Target, a SAM domain-containing protein from Diversisporales (possibly one domain of it): MSNLPTVEHVKTWSQEDVKIFLQNNKIELDLEDKDIEILYNQKVKGSNFFDFTITDFKRWKIPLKPAKKIVKLIKDIQKESTIVIGK

Starting antibody Fv, heavy (VH) and light (VL) chains: VH: QVHLVQSGSELKKPGASVKVSCKASGYTLIDRGLKWVRQAPGQGLEWMGWIDLETGEPAYAQGFTGRFVFSLDTSVDTAFLEISSLKTEDTGIYYCATRVLSYSGSTRFYYYSTEVWGRGTLVTVSS VL: QSVLTQPPSASGTPGQSVNISCSGSSSNIGEYNVYWYQQLPGTAPKLLIYRNNVRPSGVPDRFSGSKSDTSASLAISGLRSEDEADYYCATVDSNKNQVLFGGGTKLTVL

Predicted starting complex, target first:
């Protein structure tokens, strides 16, 4: 994934915005439509996107491979934020 | 496009103060944080800290918590670096820099695309 | 030491490839993204690489970045005379809670 969204913008995302983002990145994340629907039904949205762990995804029966890729993606987005540097 | 336009060179004596400006010009969105970087003559780059363009709250690197003050005037989109009690060691080029945000209509999010730097302000402190 | 270490100089001839190293620690390169900057003589630094290996728009693909463990590398293939510049790595250091720059590498194209 060459471009990453900013943390600030992700935090404004609705459930539908997150779903569209995941659909656009299905192949890279090894996600299937059924997994994306699970995340939608769990109310995954921008305001909670950064709070989920591998344990949460396992509980929701998301396969381990896409779950690990989503956790990595969350970390990669957070590392790009310049605001974190100065706290 | 966005440009960071910095104020002109300064020649000062030890003990004086200087205030360097950095004006954002253009319509492109920039990151919330604006950093200041120092380069002494013939030396490398040194991060001084940054200022939050939304709140005006500064953060300073170790060694820059005394005589250095970052501030904003949002009415003219300008950030400032003030150095008080100037020393000859303060001689150098002072840069402002920030990340540029781009928006993709197809992916519908903001992302960091590049970084813009001012041309630098030379501050010379000499007896 | 929590300083980012770069060789002070590097050289090559037109058409060659060169690598510029950046050595750090688990508290900086090991944990955070690496940035590379090019500074041409008499100019401001320019962002060359961010997020370890991503090129901003307008940076030629002959520039590439990588990192492994606590070290990073900038590779320049197809070396050109206009690549003669100072190159700096940068990253965050969690122990110092600040940005670090490497000492810089002066690249000479012979």
């Amino acid at each position: 994934m060459s471009n990453l969204p900013t943390v600030e913008h992700v935090k404004t995302w609705s459930q539908e915005d997150v779903k569209i983002f995941l659909q656009n990145n299905k192949i890279e994340l090894d996600l299937e439509d059924k997994d994306i629907e699970i995340l939608y039904n769990q109310k995954v949205k921008g305001s909670n996107f950064f709070d989920f762990t591998i344990t949460d995804f396992k509980r929701w029966k998301i396969p381990l491979k896409p779950a690990k890729k989503i956790v990595k993606l969350i970390k990669d987005i957070q590392k790009e934020s310049t605001i974190v540097i100065g706290k | 496009q966005v440009h960071l336009v910095q104020s002109g060179s300064e020649l000062k004596k030890p003990g004086a103060s200087v205030k360097v400006s950095c004006k954002a010009s253009g319509y492109t969105l920039i990151d919330r944080g604006l950093k200041w970087v120092r380069q002494a003559p013939g030396q490398g780059l040194e991060w001084m800290g940054w200022i939050d363009l939304e709140t005006g709250e500064p953060a300073y690197a170790q060694g820059f918590t005394g005589r250095f003050v970052f501030s904003l005037d949002t009415s003219v989109d300008t950030a400032f670096l003030e150095i008080s009690s100037l020393k000859t060691e303060d001689t150098g080029i002072y840069y402002c820099a920030t990340r540029v945000l781009s928006y993709s209509g197809s992916t519908r999010f903001y992302y960091y695309s590049t970084e813009v730097w001012g041309r630098g302000t030379l501050v010379t402190v000499s007896s | 030491q929590s300083v980012l270490t770069q060789p002070p100089s590097a050289s090559g001839t037109p058409g060659q490839s060169v690598n510029i190293s950046c050595s750090g620690s688990s508290s900086n390169i090991g944990e955070y993204n690496v940035y590379w900057y090019q500074q041409l003589p008499g100019t401001a630094p320019k962002l060359l690489i961010y997020r370890n290996n991503v090129r901003p728009s307008g940076v030629p693909d002959r520039f590439s970045g990588s990192k492994s463990d606590t070290s990073a590398s900038l590779a320049i293939s197809g070396l050109r005379s206009e690549d003669e510049a100072d190159y700096y790595c940068a990253t965050v250091d969690s122990n110092k809670n600040q940005v670090l720059f490497g000492g810089g590498t002066k690249l000479t194209v012979l």

The site comprised the target's N-terminal loop, the adjoining helical region and a C-terminal stretch around E80. Heavy CDR-H3 lay against the N-terminal part, while heavy W47 and W50 met the C-terminal tail. Heavy R32 formed a salt bridge with target E8, and heavy R99 another with target E80. Binder residues are labelled heavy or light and numbered sequentially along each chain, not by an antibody scheme. All structures and outcomes below were computed, and none was measured experimentally.

## Design 1: heavy Y110S, light V92T

Heavy Y110 in CDR-H3 packed on target H9 and made backbone hydrogen bonds with T6 and H9, while light V92 in CDR-L3 grazed target I85. The pair came out far behind the starting design in the prediction. No reliable pose emerged. Serine probably offered H9 too little surface, although the threonine may also have contributed.

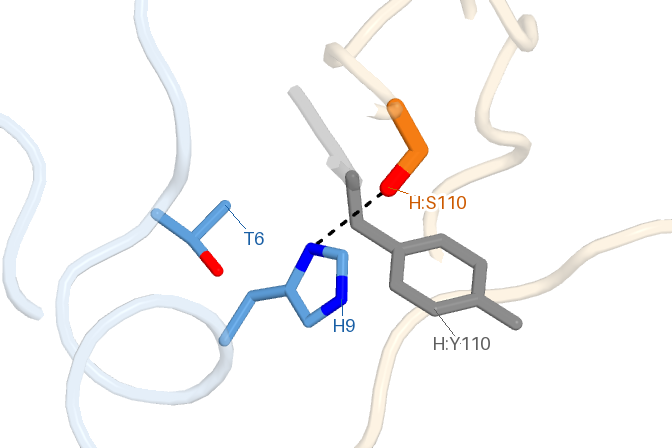
Heavy Y110S near target T6 and H9, with the old side chain gray, the new one orange and target residues blue. Dashes in these pictures mark polar contacts in a single prediction; a bond that most other predictions lack is treated as absent in the text.

## Design 2: heavy W50L, light Q98N

Heavy W50 in CDR-H2 rested on target I83 and G86, and light Q98 in CDR-L3 brushed target I85. Predicted affinity was higher, and this design became the current lead. Heavy L50 only skimmed I83 and I85, and light N98 had no stable contact. Smaller side chains may have accommodated the tail more easily, but the contacts did not explain the gain.

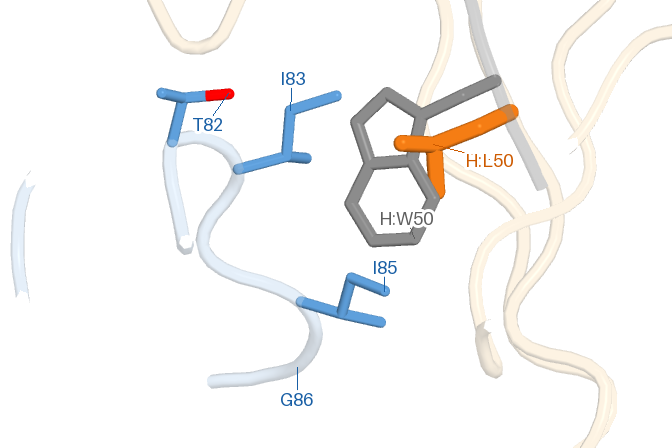
Heavy W50L beside target T82, I83, I85 and G86.

## Design 3: heavy F109N

Heavy F109 in CDR-H3 packed against target N3, L4, P5, W13 and F21. Its replacement was predicted to diminish binding greatly. The complex could no longer be placed with confidence. A small polar amide was presumably a poor substitute for a phenyl ring on this largely hydrophobic patch.

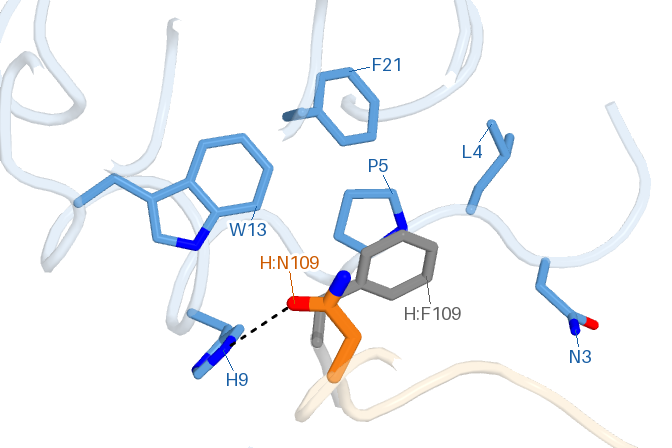
Heavy F109N with target N3, L4, P5, H9, W13 and F21.

## Design 4: light V92G, light V99I

Neither CDR-L3 valine touched the target consistently in the current lead. Together, the replacements were computed to be strongly unfavorable. The new residues made no lasting contacts either, so the cause may have been internal: glycine removes a side chain and loosens the backbone, while isoleucine adds bulk.

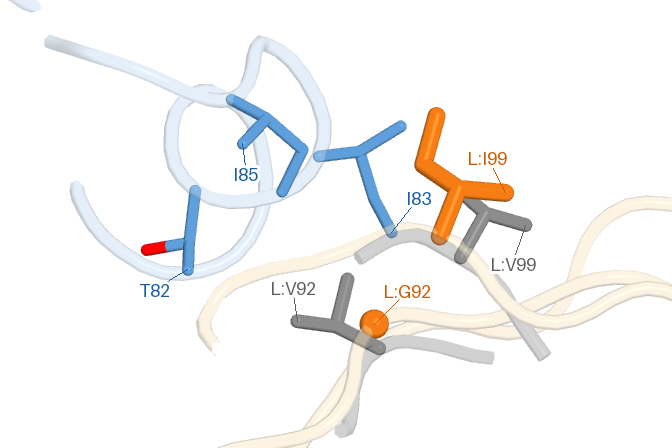
Light V92G and V99I near target T82, I83 and I85.

## Design 5: heavy Y111F

Heavy Y111 in CDR-H3 lay against target N3. The predicted effect of removing its hydroxyl was negative. Heavy F111 still packed on N3, but light N33 lost its hydrogen bond to target E80. In this pose, the cost may have arisen indirectly, through a small adjustment across the interface.

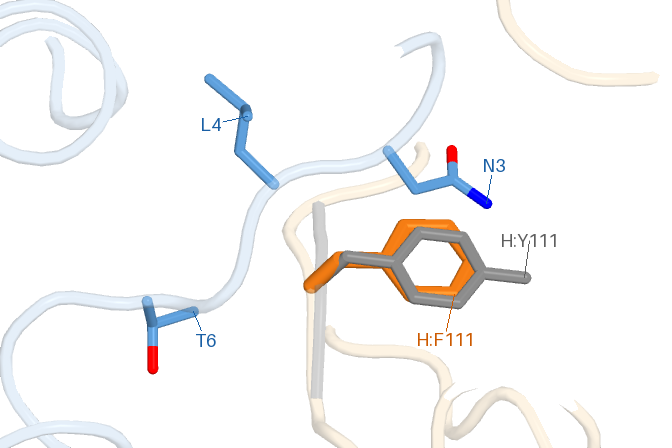
Heavy Y111F beside target N3, L4 and T6.

## Design 6: light Y50N

Light Y50, a framework residue, made marginal contact with target E80. With asparagine there, the design fell behind in the prediction. Light N50 did not engage the target. Heavy R99 gained a hydrogen bond to the E80 backbone and light R51 a salt bridge with E80, but the heavy R32–E8 bridge and the light N33–E80 bond disappeared. The ring may have helped position its neighbours.

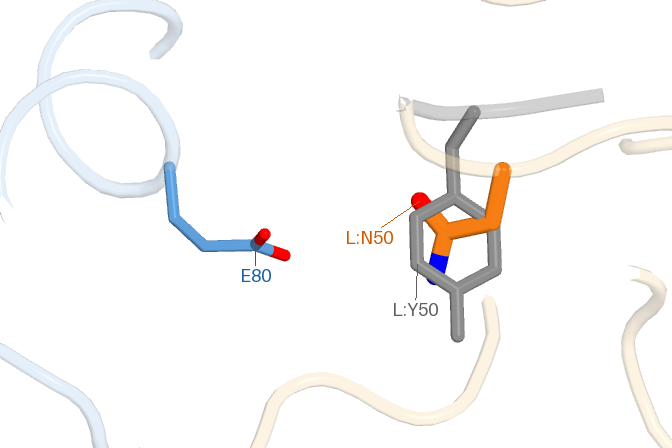
Light Y50N next to target E80.

## Design 7: light K96Q

Light K96 in CDR-L3 had no persistent target contact. Predicted affinity was essentially unchanged, and the current lead was retained. Glutamine also stayed clear of the target, suggesting that the charge here mattered little.

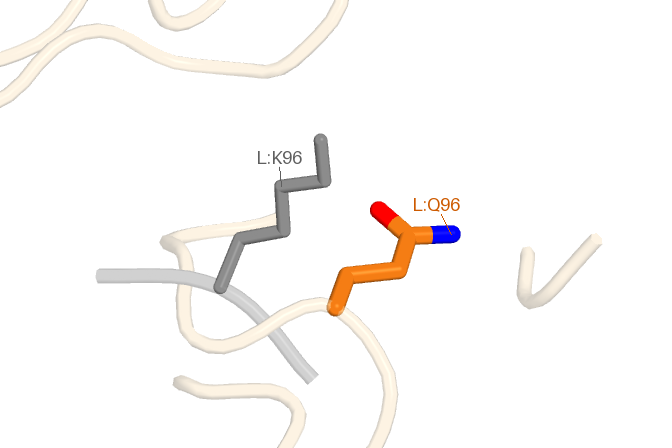
Light K96Q, with no target residue close enough to be drawn.

## Design 8: heavy F109Y, light R51Y

Heavy F109 covered the patch around target P5, W13 and F21. Light R51 in CDR-L2 hydrogen-bonded to the backbone of target M1 and S2 and packed on L4 and E80. The double replacement had a large negative predicted effect, and no dependable pose was obtained. Either change could have been responsible, since one brought a hydroxyl to a nonpolar patch and the other removed a flexible, charged hydrogen-bond donor.

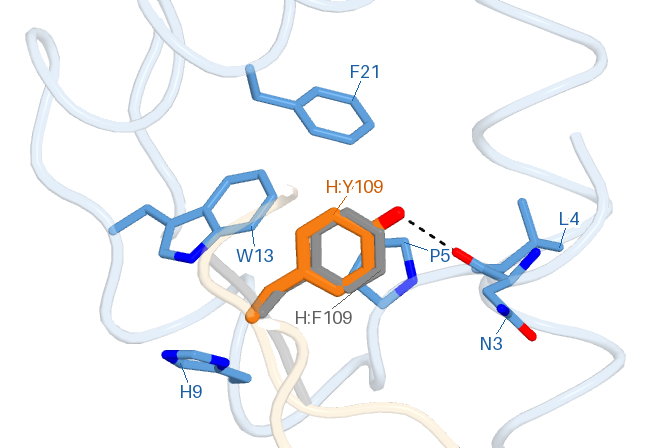
Heavy F109Y with target N3, L4, P5, H9, W13 and F21.

## Design 9: heavy L50W, heavy Y110L

Heavy L50 lightly touched target I83 and I85, and heavy Y110 engaged target T6 and H9. Restoring the tryptophan alongside the new leucine was computed to be unfavorable. Heavy W50 packed on I85, while heavy L110 kept both H9 contacts but lacked the T6 bond. The pose shifted: heavy F109 left N3, L4 and P5 for D17, heavy R108 formed a salt bridge with D17, and heavy L101 reached T6. Leucine could evidently cover H9, and the loss could not be assigned to either replacement.

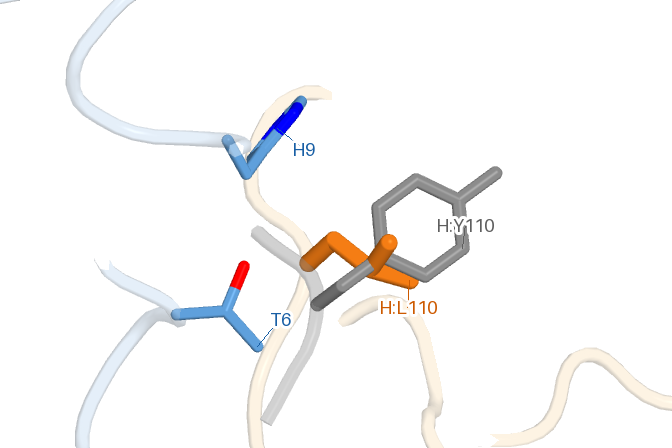
Heavy Y110L beside target T6 and H9.

## Design 10: heavy F109Y, heavy Y112F

Heavy F109 occupied its hydrophobic patch, and heavy Y112, also in CDR-H3, packed on target T6 and E80. Predicted affinity was much lower. Heavy Y109 hydrogen-bonded to the N3 backbone and packed on P5, H9, W13 and F21 but not L4, while heavy F112 retained only E80. Both designs carrying F109Y had fared badly, hinting that its hydroxyl fitted poorly, though neither isolated it.

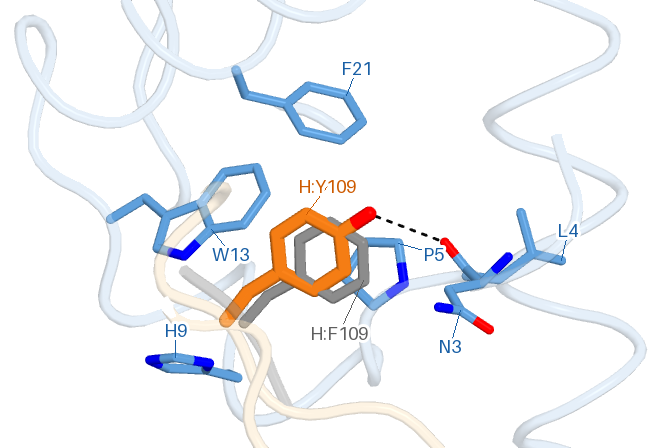
Heavy F109Y among target N3, L4, P5, H9, W13 and F21.

## Design 11: heavy R32L

Heavy R32 in CDR-H1 packed on target E8 and formed a salt bridge with it. Leucine was predicted to diminish binding. It preserved the packing but could not pair with the carboxylate, and new contacts from light Y35 and V92 to target I83 apparently did not compensate.

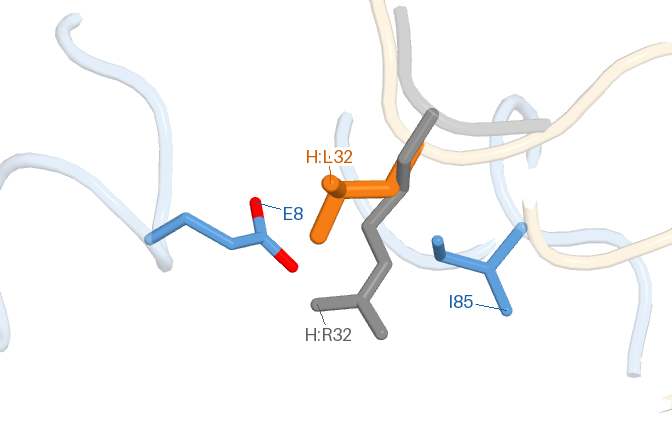
Heavy R32L near target E8 and I85.

## Design 12: heavy T107G

Heavy T107 in CDR-H3 made no sustained contact with the target. The glycine design came out ahead in the prediction and became the current lead. Heavy G107 made no contact itself, but heavy R108 gained a salt bridge with target D17 and packing on I20, and heavy L101 met T6. Heavy F109 released N3, L4 and P5. Glycine's backbone freedom probably let the loop settle against the helix. Similar contacts had appeared in design 9, so they alone did not guarantee a gain.

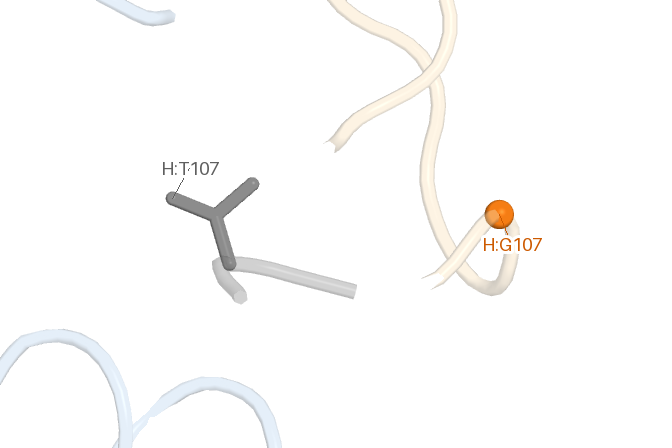
Heavy T107G, with the old binder laid onto the new pose and no target residue close enough to be drawn.

## Design 13: light N33T

Light N33 in CDR-L1 hydrogen-bonded to target E80. Threonine was computed to be highly unfavorable. It made no stable contact, and heavy Y112 and light Y35 lost their packing on L4 and E80, respectively. The shorter, branched side chain probably could not reach the carboxylate as the amide had.

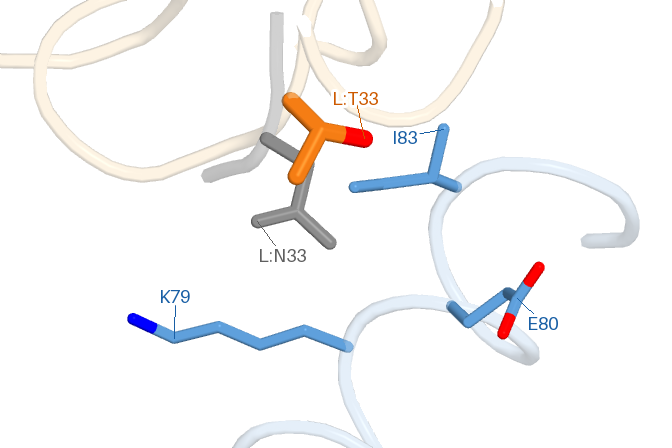
Light N33T near target K79, E80 and I83.

## Design 14: heavy R108G, light N98Q

Heavy R108 paired with target D17 and packed on I20, whereas light N98 had no regular contact. The predicted effect was negative. Heavy G108 merely grazed H9, and light Q98 stayed off the target. The pose shifted, returning heavy F109 to N3 and L4, removing the heavy L101–T6 contact, and trading heavy R99's salt bridge with E80 for a bond to its backbone. Losing the arginine's hold on the helix was the likelier cause, although it was not tested alone.

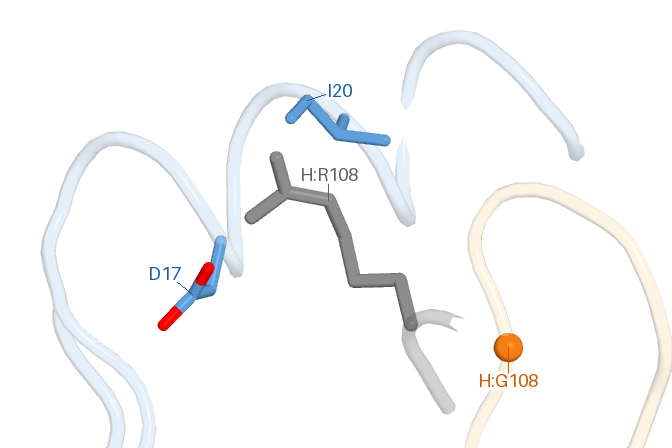
Heavy R108G beside target D17 and I20.

## Design 15: heavy Y110F, heavy Y112K

Heavy Y110 packed on target H9 and made a backbone hydrogen bond to it. Heavy Y112 shared a backbone bond with target L4 and packed on L4, P5, T6 and E80. This design dropped far behind in the prediction, and its pose was uncertain. Lysine might have complemented E80 but probably could not replace the ring's broad packing. A contribution from heavy Y110F could not be excluded.

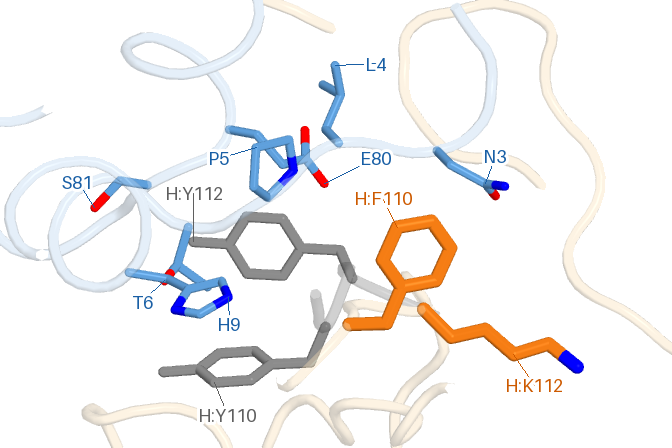
Heavy Y110F and Y112K laid onto the earlier design's pose, with target N3, L4, P5, T6, H9, E80 and S81.

## Design 16: light Y35S

Light Y35 in CDR-L1 both packed on target E80 and hydrogen-bonded to it. Serine lowered predicted affinity sharply. It lost touch with the target, heavy Y112 gave up its L4 contacts and heavy L101 left T6, although heavy R99 gained a bond to the E80 backbone. A hydroxyl seemed insufficient without the ring that carried it to E80.

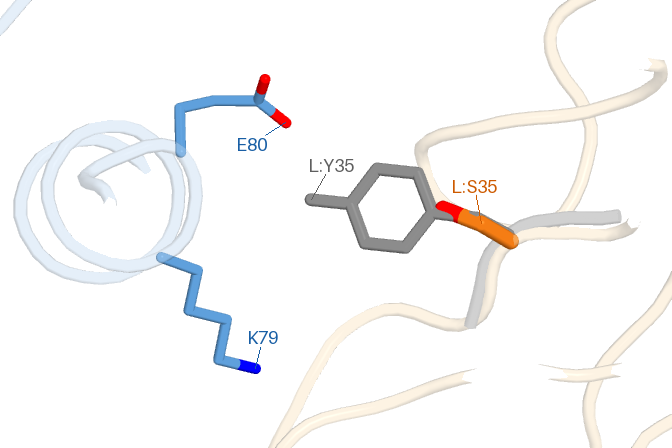
Light Y35S near target K79 and E80.

## Design 17: heavy Y111F, light Y32Q

Heavy Y111 now packed on target N3, L4 and P5, while light Y32 in CDR-L1 had no consistent contact. The pair was predicted to boost binding and became the current lead. Heavy F111 kept those contacts and added F21, and light Q32 brushed K79. Y111F had been unfavorable in design 5, when this position touched only N3. The rearranged loop may have given it a more hydrophobic setting that suited phenylalanine, but light Y32Q could also have supplied the gain.

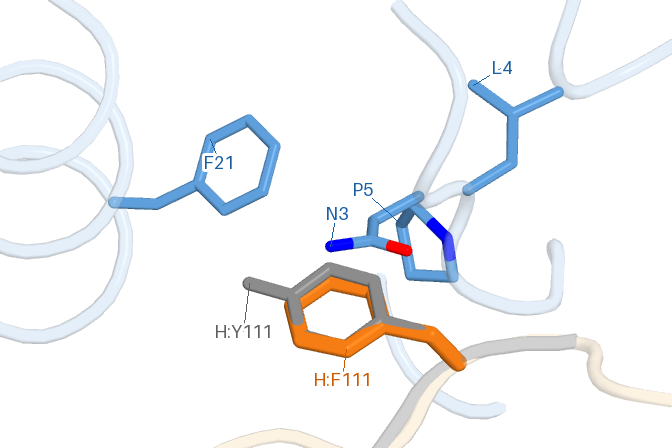
Heavy Y111F against target N3, L4, P5 and F21.

## Final design and target preferences

Design 17 was the best overall, carrying heavy W50L, T107G and Y111F with light Y32Q and Q98N. It came out far ahead of the starting design in the prediction, with a confidently modelled interface.

Final sequence: VH: QVHLVQSGSELKKPGASVKVSCKASGYTLIDRGLKWVRQAPGQGLEWMGLIDLETGEPAYAQGFTGRFVFSLDTSVDTAFLEISSLKTEDTGIYYCATRVLSYSGSGRFYFYSTEVWGRGTLVTVSS VL: QSVLTQPPSASGTPGQSVNISCSGSSSNIGEQNVYWYQQLPGTAPKLLIYRNNVRPSGVPDRFSGSKSDTSASLAISGLRSEDEADYYCATVDSNKNNVLFGGGTKLTVL

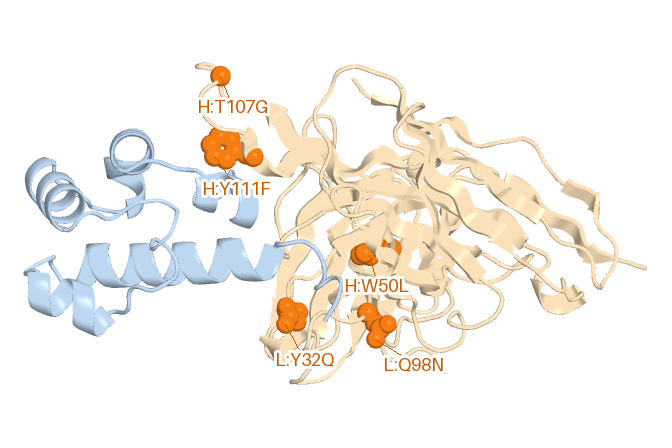
The final complex, with the target pale blue, the binder pale orange and side chains that differ from the start shown as orange spheres.

The predictions favored an aromatic CDR-H3 spread over the target's N-terminal loop and neighbouring helical surface. Heavy F109 covered W13, D17, I20 and F21, heavy Y110 covered H9, and heavy F111 and Y112 shared L4 and P5. Glycine was preferred to threonine at heavy 107, probably because it let this loop adjust.

Around that core, the predictions favored arginines facing the target's acids: heavy R32 at E8, heavy R108 at D17 and heavy R99 at E80, the last never replaced. E80 also called for hydrogen-bond donors of sufficient reach, the amide of light N33 and the phenol of light Y35, while light R51 held the target's N-terminal backbone.

The predictions argued against polar groups at heavy 109, shorter donors at E80, removal of the salt-bridging arginines and loss of the light Y50 ring. Paired replacements also advised caution at heavy 110 and 112 and at light 51, 92 and 99. Even positions with little or no target contact mattered, and only light 96 appeared indifferent to its replacement.